Scientist: Our target is a transglycosylase from Paenibacillus alvei, or possibly one domain of it. The site spans several strands, an acidic loop and the C-terminal helix and tail.

Target: MNCTCNQCKHEFDIDVQSRVLFDDVEEMYFTCPKCSEHYRVTVSNTDIRKKIKQIQKATADGNVNRMKKLKKQVNKMVEDLKEEVKNHG

Starting antibody Fv: VH: QVQLQQSGTELKKPGASVKISCKATGYTFTKHFIEWIKQRPGHGLEWIGEISIRRGRANYNENFKGKATFTANTSSNTVYMQLSSLTSEDSAVYYCARAKYLQGFAYWGQGTLVTVSA VL: DIVMTQSQKFMSTSVGDRVSVTCKASQNIHGPVAWYQEKPGQSPKTLIYSATKRASGVPDRFTGSASGTDFTLTITNVQSEDLAEYFCQQSLQRPFTFGGGTKLEIK

Here is the predicted structure of the unmutated complex.
């Protein structure tokens, strides 16, 4: 996957990394190899990761209504977690 | 505006304990971690650990487990660090700080000098 | 633990000069590096975060850069008020770790 850095306009292939931020909170991210600009892909905690597995099962089962409901719940959980992460190093 | 106001200088004897306060103003106290840093002349800066007010959890640098204990009083927007079993190695300036995502320690207290001497 | 090494403990320079303070990480940390300035009698102040971004109110003569595991704080047009100790710090993972510091003396 190729992209152009928004900060320095360098073109590079995305290399997604992961790290623990604190407790059970993980971040998936990539960086521009030229200017080190940090690009957050997502954050998750144990509860979010558990619901993602439930989405996978609902998708495999063909349960579209359950899949959509779970995706909406996860999106809200991720947004709430992003707000918490904002106030942390 | 964010301010971190620390308690004053402490002079202690070996074997005693000390409790340093860090009062936070200018932001929602419960939403942020408070970091603690030790500065000893010739040894630079060491991260002691942090306390999450929202989560009620502390995370300590392994080098300070058993030495430092963090507590908080949300009524007074104050975090405390207690140092136990003081030795001369604990003589230092101690800072509280607040980190922001990807911004390092954006706000620092004024520091608290602790001197341990016989 | 990630070790941050500032190999130069002391540096001496003159007003108007260009000086670079270096910091080496023991592993690739992909940019969450900060630089702090500690002037005599004052608490540390953030100069640079995310390896290259200036904190609010920091003059543009302070710049940060990164290449692999090497991080650099560059001060151009050095001023007398730049007399301070400079520390790098990684915030990729806990425990957060600092370089040993570089004391900048102004002749």
């Amino acid at each position: 996957m190729n992209c152009t850095c928004n900060q320095c306009k360098h073109e590079f292939d995305i290399d997604v990394q992961s790290r623990v931020l604190f407790d059970d909170v993980e971040e998936m991210y990539f960086t521009c190899p030229k200017c080190s600009e940090h690009y957050r892909v997502t954050v998750s905690n144990t509860d979010i990761r558990k619901k993602i597995k439930q989405i996978q099962k609902a998708t495999a089962d063909g349960n579209v209504n359950r899949m959509k409901k779970l995706k909406k719940q996860v999106n809200k959980m991720v947004e709430d977690l992003k707000e918490e992460v904002k106030n942390h190093g | 505006q964010v301010q971190l106001q620390q308690s004053g200088t402490e002079l202690k004897k070996p074997g005693a304990s000390v409790k340093i306060s860090c009062k936070a103003t200018g932001y929602t106290f419960t939403k942020h971690f408070i970091e603690w840093i030790k500065q000893r002349p010739g040894h630079g800066l060491e991260w002691i650990g942090e306390i999450s007010i929202r989560r009620g959890r502390a995370n300590y640098n392994e080098n300070f487990k058993g030495k430092a204990t963090f507590t908080a009083n949300t009524s007074s927007n104050t975090v405390y660090m207690q140092l136990s079993s003081l030795t001369s190695e604990d003589s230092a300036v101690y800072y509280c700080a607040r980190a922001k995502y990807l911004q390092g320690f954006a706000y620092w207290g004024q520091g608290t000098l602790v001197t341990v001497s016989a | 633990d990630i070790v941050m090494t500032q190999s130069q403990k002391f540096m001496s320079t003159s007003v108007g000069d260009r000086v670079s303070v270096t910091c080496k990480a023991s592993q690739n940390i992909h940019g969450p590096v900060a630089w702090y300035q500690e002037k005599p009698g004052q608490s540390p102040k953030t100069l640079i975060y995310s390896a290259t971004k200036r904190a609010s109110g920091v003059p543009d003569r302070f710049t940060g850069s990164a290449s692999g595991t090497d991080f650099t704080l560059t001060i151009t047009n050095v001023q007398s008020e730049d007399l301070a100790e400079y520390f790098c710090q990684q915030s990729l993972q806990r425990p957060f770790t600092f370089g040993g510091g570089t004391k900048l003396e102004i002749k």

Colleague: All structures and binding changes here come from computation, not measurement. Numbering is sequential along each chain. H: and L: mark the antibody's heavy and light chains; target residues have no prefix.

Scientist: What does L:p.Pro32Phe + L:p.Ser91Gly do? The proline grazes Arg19, and the serine's backbone hydrogen-bonds to it.

Colleague: This variant outperforms the start in silico, becoming the best design so far. L:Gly91 loses that bond, but L:Phe32 rests against Arg19, Tyr29 and His38, probably covering a surface that proline cannot reach.

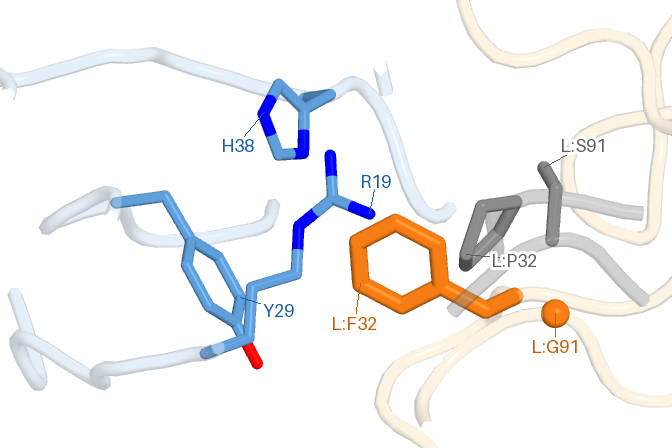
L:p.Pro32Phe + L:p.Ser91Gly is shown with old side chains gray, new ones orange, and target Arg19, Tyr29 and His38 blue. Dashes in these pictures mark polar contacts in a single prediction; the description keeps to bonds found in a majority of the models.

Scientist: And adding H:p.His32Leu + H:p.Phe33Asn + H:p.Ala99Leu? Only the phenylalanine has steady contacts, with Phe22 and His88.

Colleague: The calculation favors it, so these mutations carry forward. The pose shifts, H:Asn33 hydrogen-bonds to Asp23 and His88, and H:Ser52 bonds to Asp23. Both leucines skim the target. Polar partners may suit the acidic loop, though no mutation is isolated.

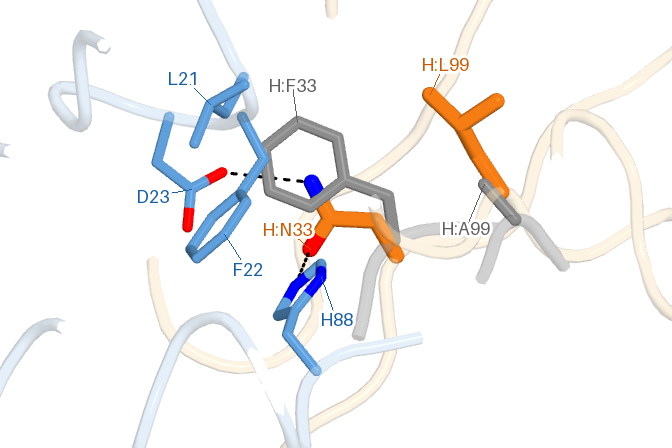
H:p.Phe33Asn + H:p.Ala99Leu appears beside Leu21, Phe22, Asp23 and His88, with the old binder overlaid on the new pose.

Scientist: What about H:p.Tyr27Ser + H:p.Arg98Gln + H:p.Tyr101Phe + L:p.Arg94Ser? The originals hydrogen-bond, respectively, to Asn87's backbone, Gly89's backbone, Glu27, and the backbone of Val20 and Leu21.

Colleague: It comes out far behind in the prediction. No reliable pose emerges, so blaming those lost bonds is conjecture.

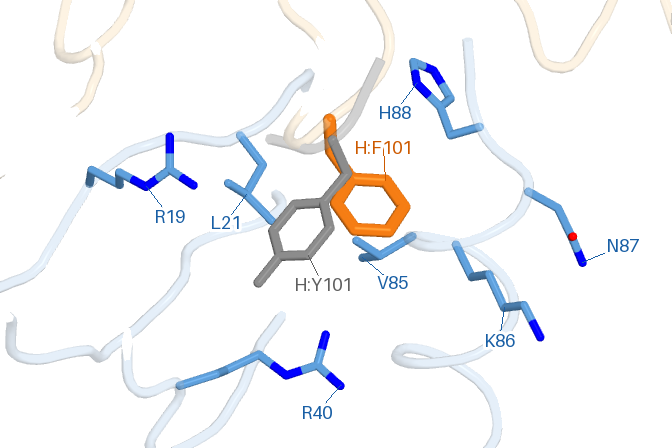
H:p.Tyr101Phe is overlaid on the earlier pose near Leu21, Arg40 and Val85.

Scientist: Take H:p.Arg98Glu + L:p.Thr52Ile. The arginine holds Gly89, and the threonine brushes Cys35.

Colleague: The predicted effect is strongly negative. L:Ile52 makes only glancing contacts, H:Glu98 has no steady partner, and H:Asn33 loses its bonds. Gly89 ends the modelled chain, so its carboxylate may repel glutamate.

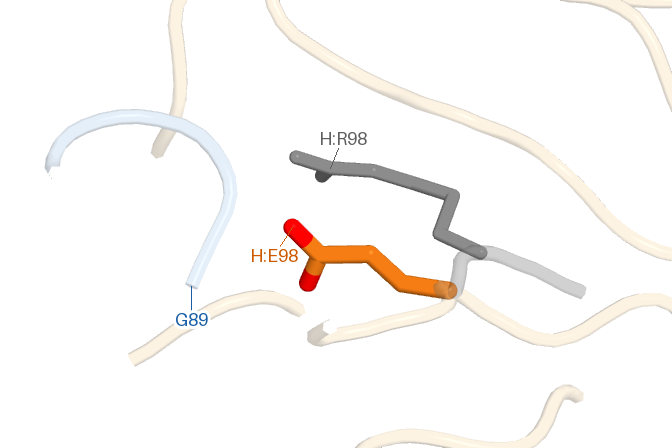
H:p.Arg98Glu is shown with Gly89.

Scientist: How does H:p.Asn33His + L:p.Phe32Tyr fare? The asparagine bonds to Asp23 and His88; the phenylalanine covers Arg19, Tyr29 and His38.

Colleague: It underperforms badly in silico. L:Tyr32 adds hydrogen bonds to Arg19 and His38, and H:His33 keeps His88, but neither it nor H:Ser52 bonds to Asp23. The new bonds may come at the expense of fit elsewhere.

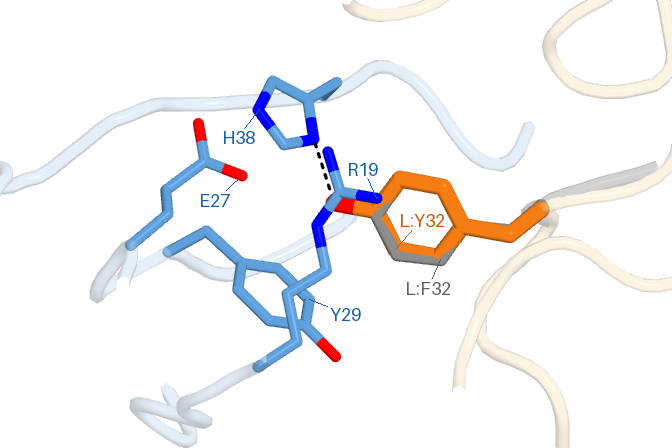
L:p.Phe32Tyr sits among Arg19, Glu27, Tyr29 and His38.

Scientist: And H:p.Asn33His + H:p.Arg55Lys + L:p.Thr52Met? Besides that same asparagine, this replaces an arginine salt-bridged to Asp23 and Asp24, and the threonine near Cys35.

Colleague: Predicted binding is essentially unchanged, so the best design so far stays. H:His33 keeps His88, H:Lys55 keeps Asp23, and L:Met52 leans on Cys35. Histidine is tolerable in this company, which casts suspicion on the previous variant's tyrosine.

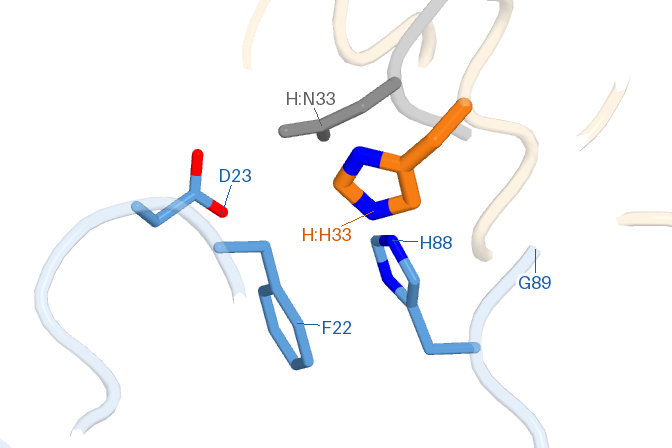
H:p.Asn33His appears with Phe22, Asp23, His88 and Gly89.

Scientist: Consider H:p.Arg55Gly + H:p.Leu102Tyr + L:p.Leu92Val. The arginine pairs with both aspartates, while the leucines touch His38 and Arg19, respectively.

Colleague: The calculation disfavors it. H:Tyr102 gains a hydrogen bond to Glu27, but H:Gly55 abandons the acidic loop and L:Val92 scarcely reaches Arg19. Lost charge pairing and packing probably outweigh the gain.

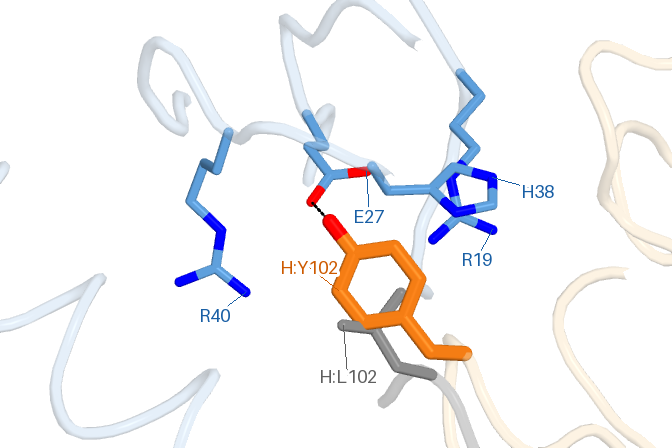
H:p.Leu102Tyr is drawn with Arg19, Glu27, His38 and Arg40.

Scientist: What happens with H:p.Arg54Tyr + L:p.Arg94Phe? The first arginine salt-bridges Glu84; the second bonds to the backbone of Val20 and Leu21.

Colleague: It is predicted to diminish binding sharply. H:Tyr54 finds no steady contact, L:Phe94 merely rests on Val20, and H:Asn33 and H:Ser52 lose their Asp23 bonds. These rings seem poor substitutes for arginine's charge and hydrogen-bond donors.

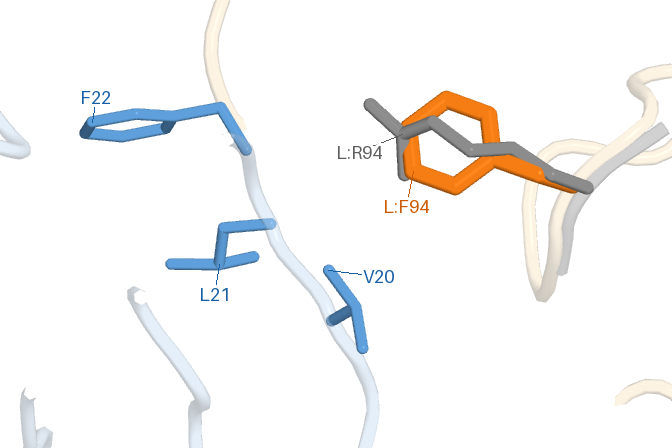
L:p.Arg94Phe lies beside Val20, Leu21 and Phe22.

Scientist: And H:p.Arg54Asn + H:p.Tyr101Leu + H:p.Tyr107Ala + L:p.Phe32His? In order, the originals meet Glu84; Leu21, Glu27 and Val85; Gly89, faintly; and the patch around Tyr29.

Colleague: The prediction puts it far behind. H:Asn54 trades a salt bridge for a hydrogen bond, H:Leu101 touches Leu21 and Phe22 but loses Glu27 and Val85, and L:His32 bonds to Tyr29 but loses His38. Smaller side chains may leave the interface underfilled.

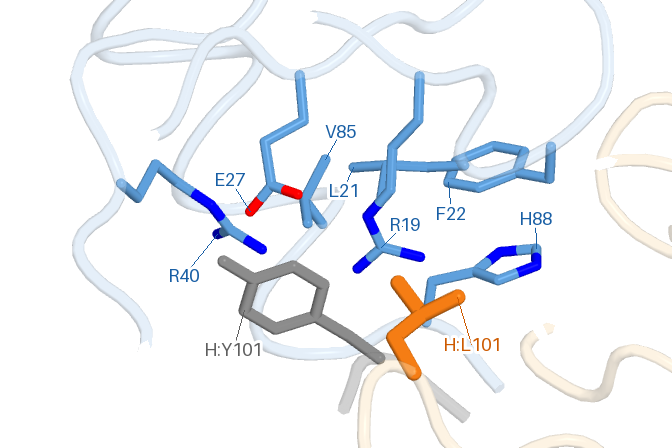
H:p.Tyr101Leu is shown near Leu21, Phe22, Glu27 and Val85.

Scientist: How about H:p.Ser52Asn + H:p.Arg55Thr + H:p.Leu102Pro + L:p.Gly31Tyr? Serine bonds to Asp23, arginine to both aspartates, leucine touches His38, and glycine grazes Ser36.

Colleague: It is heavily disfavored by the calculation. H:Asn52 keeps Asp23 and L:Tyr31 reaches Thr31, Ser36 and His38, but H:Thr55 and H:Pro102 lack steady contacts, and H:Arg54 releases Glu84. The missing salt bridges plausibly contribute.

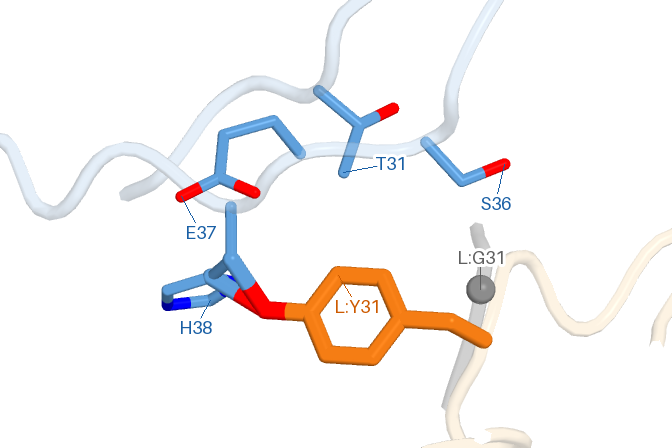
L:p.Gly31Tyr appears with Thr31, Ser36, Glu37 and His38.

Scientist: What of H:p.Tyr101Pro + H:p.Leu102Phe + L:p.Leu92Glu? The tyrosine contacts Leu21, Glu27 and Val85, and the leucines His38 and Arg19.

Colleague: It underperforms in silico. Both new heavy-chain residues settle against Leu21 and Val85, and L:Glu92 hydrogen-bonds to Tyr29. That may not repay losing the Glu27 hydrogen bond and the leucine against Arg19.

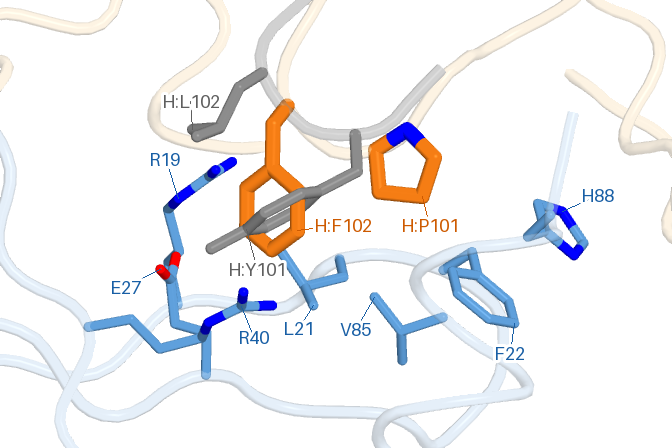
H:p.Tyr101Pro + H:p.Leu102Phe is drawn with Leu21, Phe22, Glu27, Arg40, Val85 and His88.

Scientist: And H:p.Leu99Gly + L:p.Ile29Val + L:p.Thr52Ser? The leucine skims Leu21, His88 and Gly89, the isoleucine has no steady contact, and the threonine brushes Cys35.

Colleague: The predicted effect is large and negative. The replacements' own contacts change too little to explain it. However, H:Asn33 and H:Ser52 lose their hydrogen bonds, hinting that the loops have lost internal support.

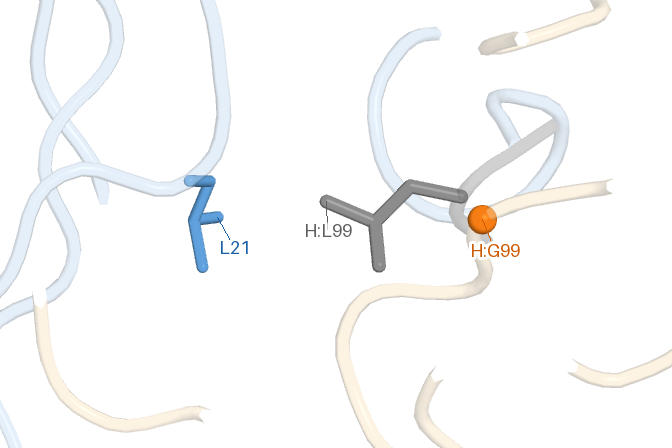
H:p.Leu99Gly is shown beside Leu21.

Scientist: What comes of H:p.Leu102Pro + H:p.Gly104Met + L:p.Phe32Trp + L:p.Ala55Gln? The leucine touches His38, and the phenylalanine Arg19, Tyr29 and His38; the others lack steady contacts.

Colleague: It comes out ahead in the prediction and becomes the best design so far. L:Trp32 keeps that packing and adds a hydrogen bond to Tyr29, while H:Pro102's backbone bonds to Arg19. H:Met104 and L:Gln55 make no steady contact, but H:Lys31 and H:Lys100 gain bonds to the tail. A broader ring and a stiffer loop may help, though the same proline was in a losing variant, so context probably matters.

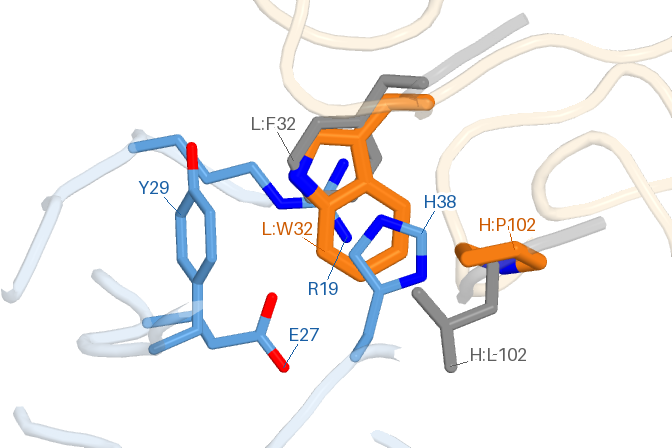
L:p.Phe32Trp + H:p.Leu102Pro appears with Arg19, Glu27, Tyr29 and His38.

Scientist: From there, what about H:p.Leu32Trp + H:p.Leu99Ile + L:p.Gly91Glu? The first leucine rests on Gly89, the second skims Leu21 and the tail, and the glycine's backbone now bonds to Arg19.

Colleague: This is predicted to diminish binding. H:Trp32 lies against Asn87 and His88, H:Ile99 stays peripheral, and L:Glu91 keeps the backbone bond. H:Arg98 loses Gly89 and H:Lys100 loses His88, perhaps because added bulk displaces the tail.

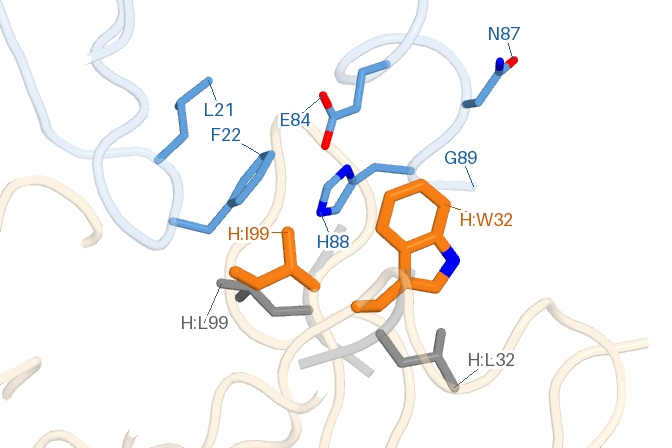
H:p.Leu32Trp + H:p.Leu99Ile is shown near Leu21, Asn87, His88 and Gly89.

Scientist: And H:p.Arg98Phe + L:p.Arg94Asn? These arginines hydrogen-bond to the backbones of Gly89 and Leu21, respectively.

Colleague: The calculation strongly disfavors it. There is no trustworthy pose to inspect, but phenylalanine's side chain cannot donate a hydrogen bond, and asparagine may be too short.

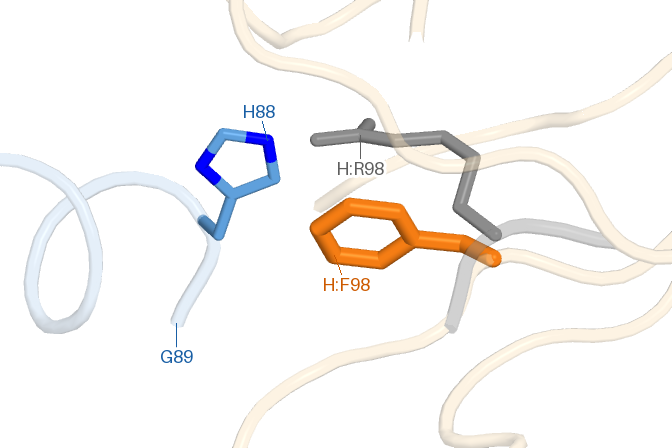
H:p.Arg98Phe is drawn with His88 and Gly89.

Scientist: Which design is best overall?

Colleague: The one combining L:p.Pro32Trp + L:p.Ala55Gln + L:p.Ser91Gly + H:p.His32Leu + H:p.Phe33Asn + H:p.Ala99Leu + H:p.Leu102Pro + H:p.Gly104Met. It far outperforms the start in silico, with a confidently predicted interface.

Its sequence: VH: QVQLQQSGTELKKPGASVKISCKATGYTFTKLNIEWIKQRPGHGLEWIGEISIRRGRANYNENFKGKATFTANTSSNTVYMQLSSLTSEDSAVYYCARLKYPQMFAYWGQGTLVTVSA VL: DIVMTQSQKFMSTSVGDRVSVTCKASQNIHGWVAWYQEKPGQSPKTLIYSATKRQSGVPDRFTGSASGTDFTLTITNVQSEDLAEYFCQQGLQRPFTFGGGTKLEIK

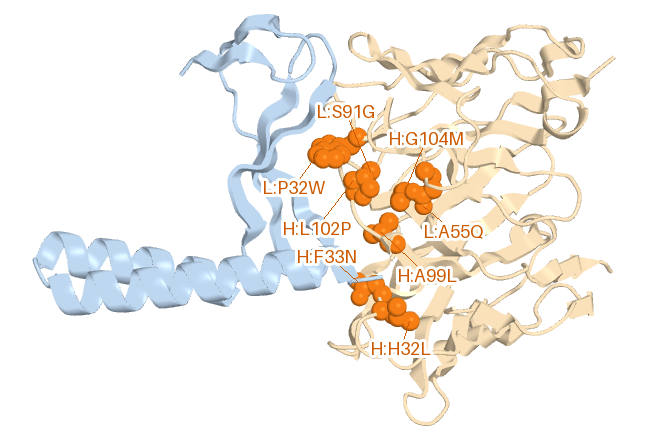
The final complex shows the target in pale blue, the binder in pale orange and the changed side chains as orange spheres.

Scientist: So what does this target want from a binder?

Colleague: The predictions favor phenylalanine or tryptophan at L:32, spread over Arg19, Tyr29 and His38, with L:Leu92 also against Arg19. They favor H:Tyr101, which combines packing against Leu21 and Val85 with a bond to Glu27. The acidic loop suits the hydroxyl of H:Ser52 and positive side chains at H:54 and H:55. Exposed backbone suits long hydrogen-bond donors: L:Arg94 at Leu21, and H:Arg98 and H:Lys100 at the tail.

The predictions argue against replacing H:Arg98 or L:Arg94, removing charge near the acidic loop, crowding the tail or shrinking H:Leu99 to glycine. Extra contacts often fail to offset such changes. Because every variant combines mutations, each single-position preference remains an inference.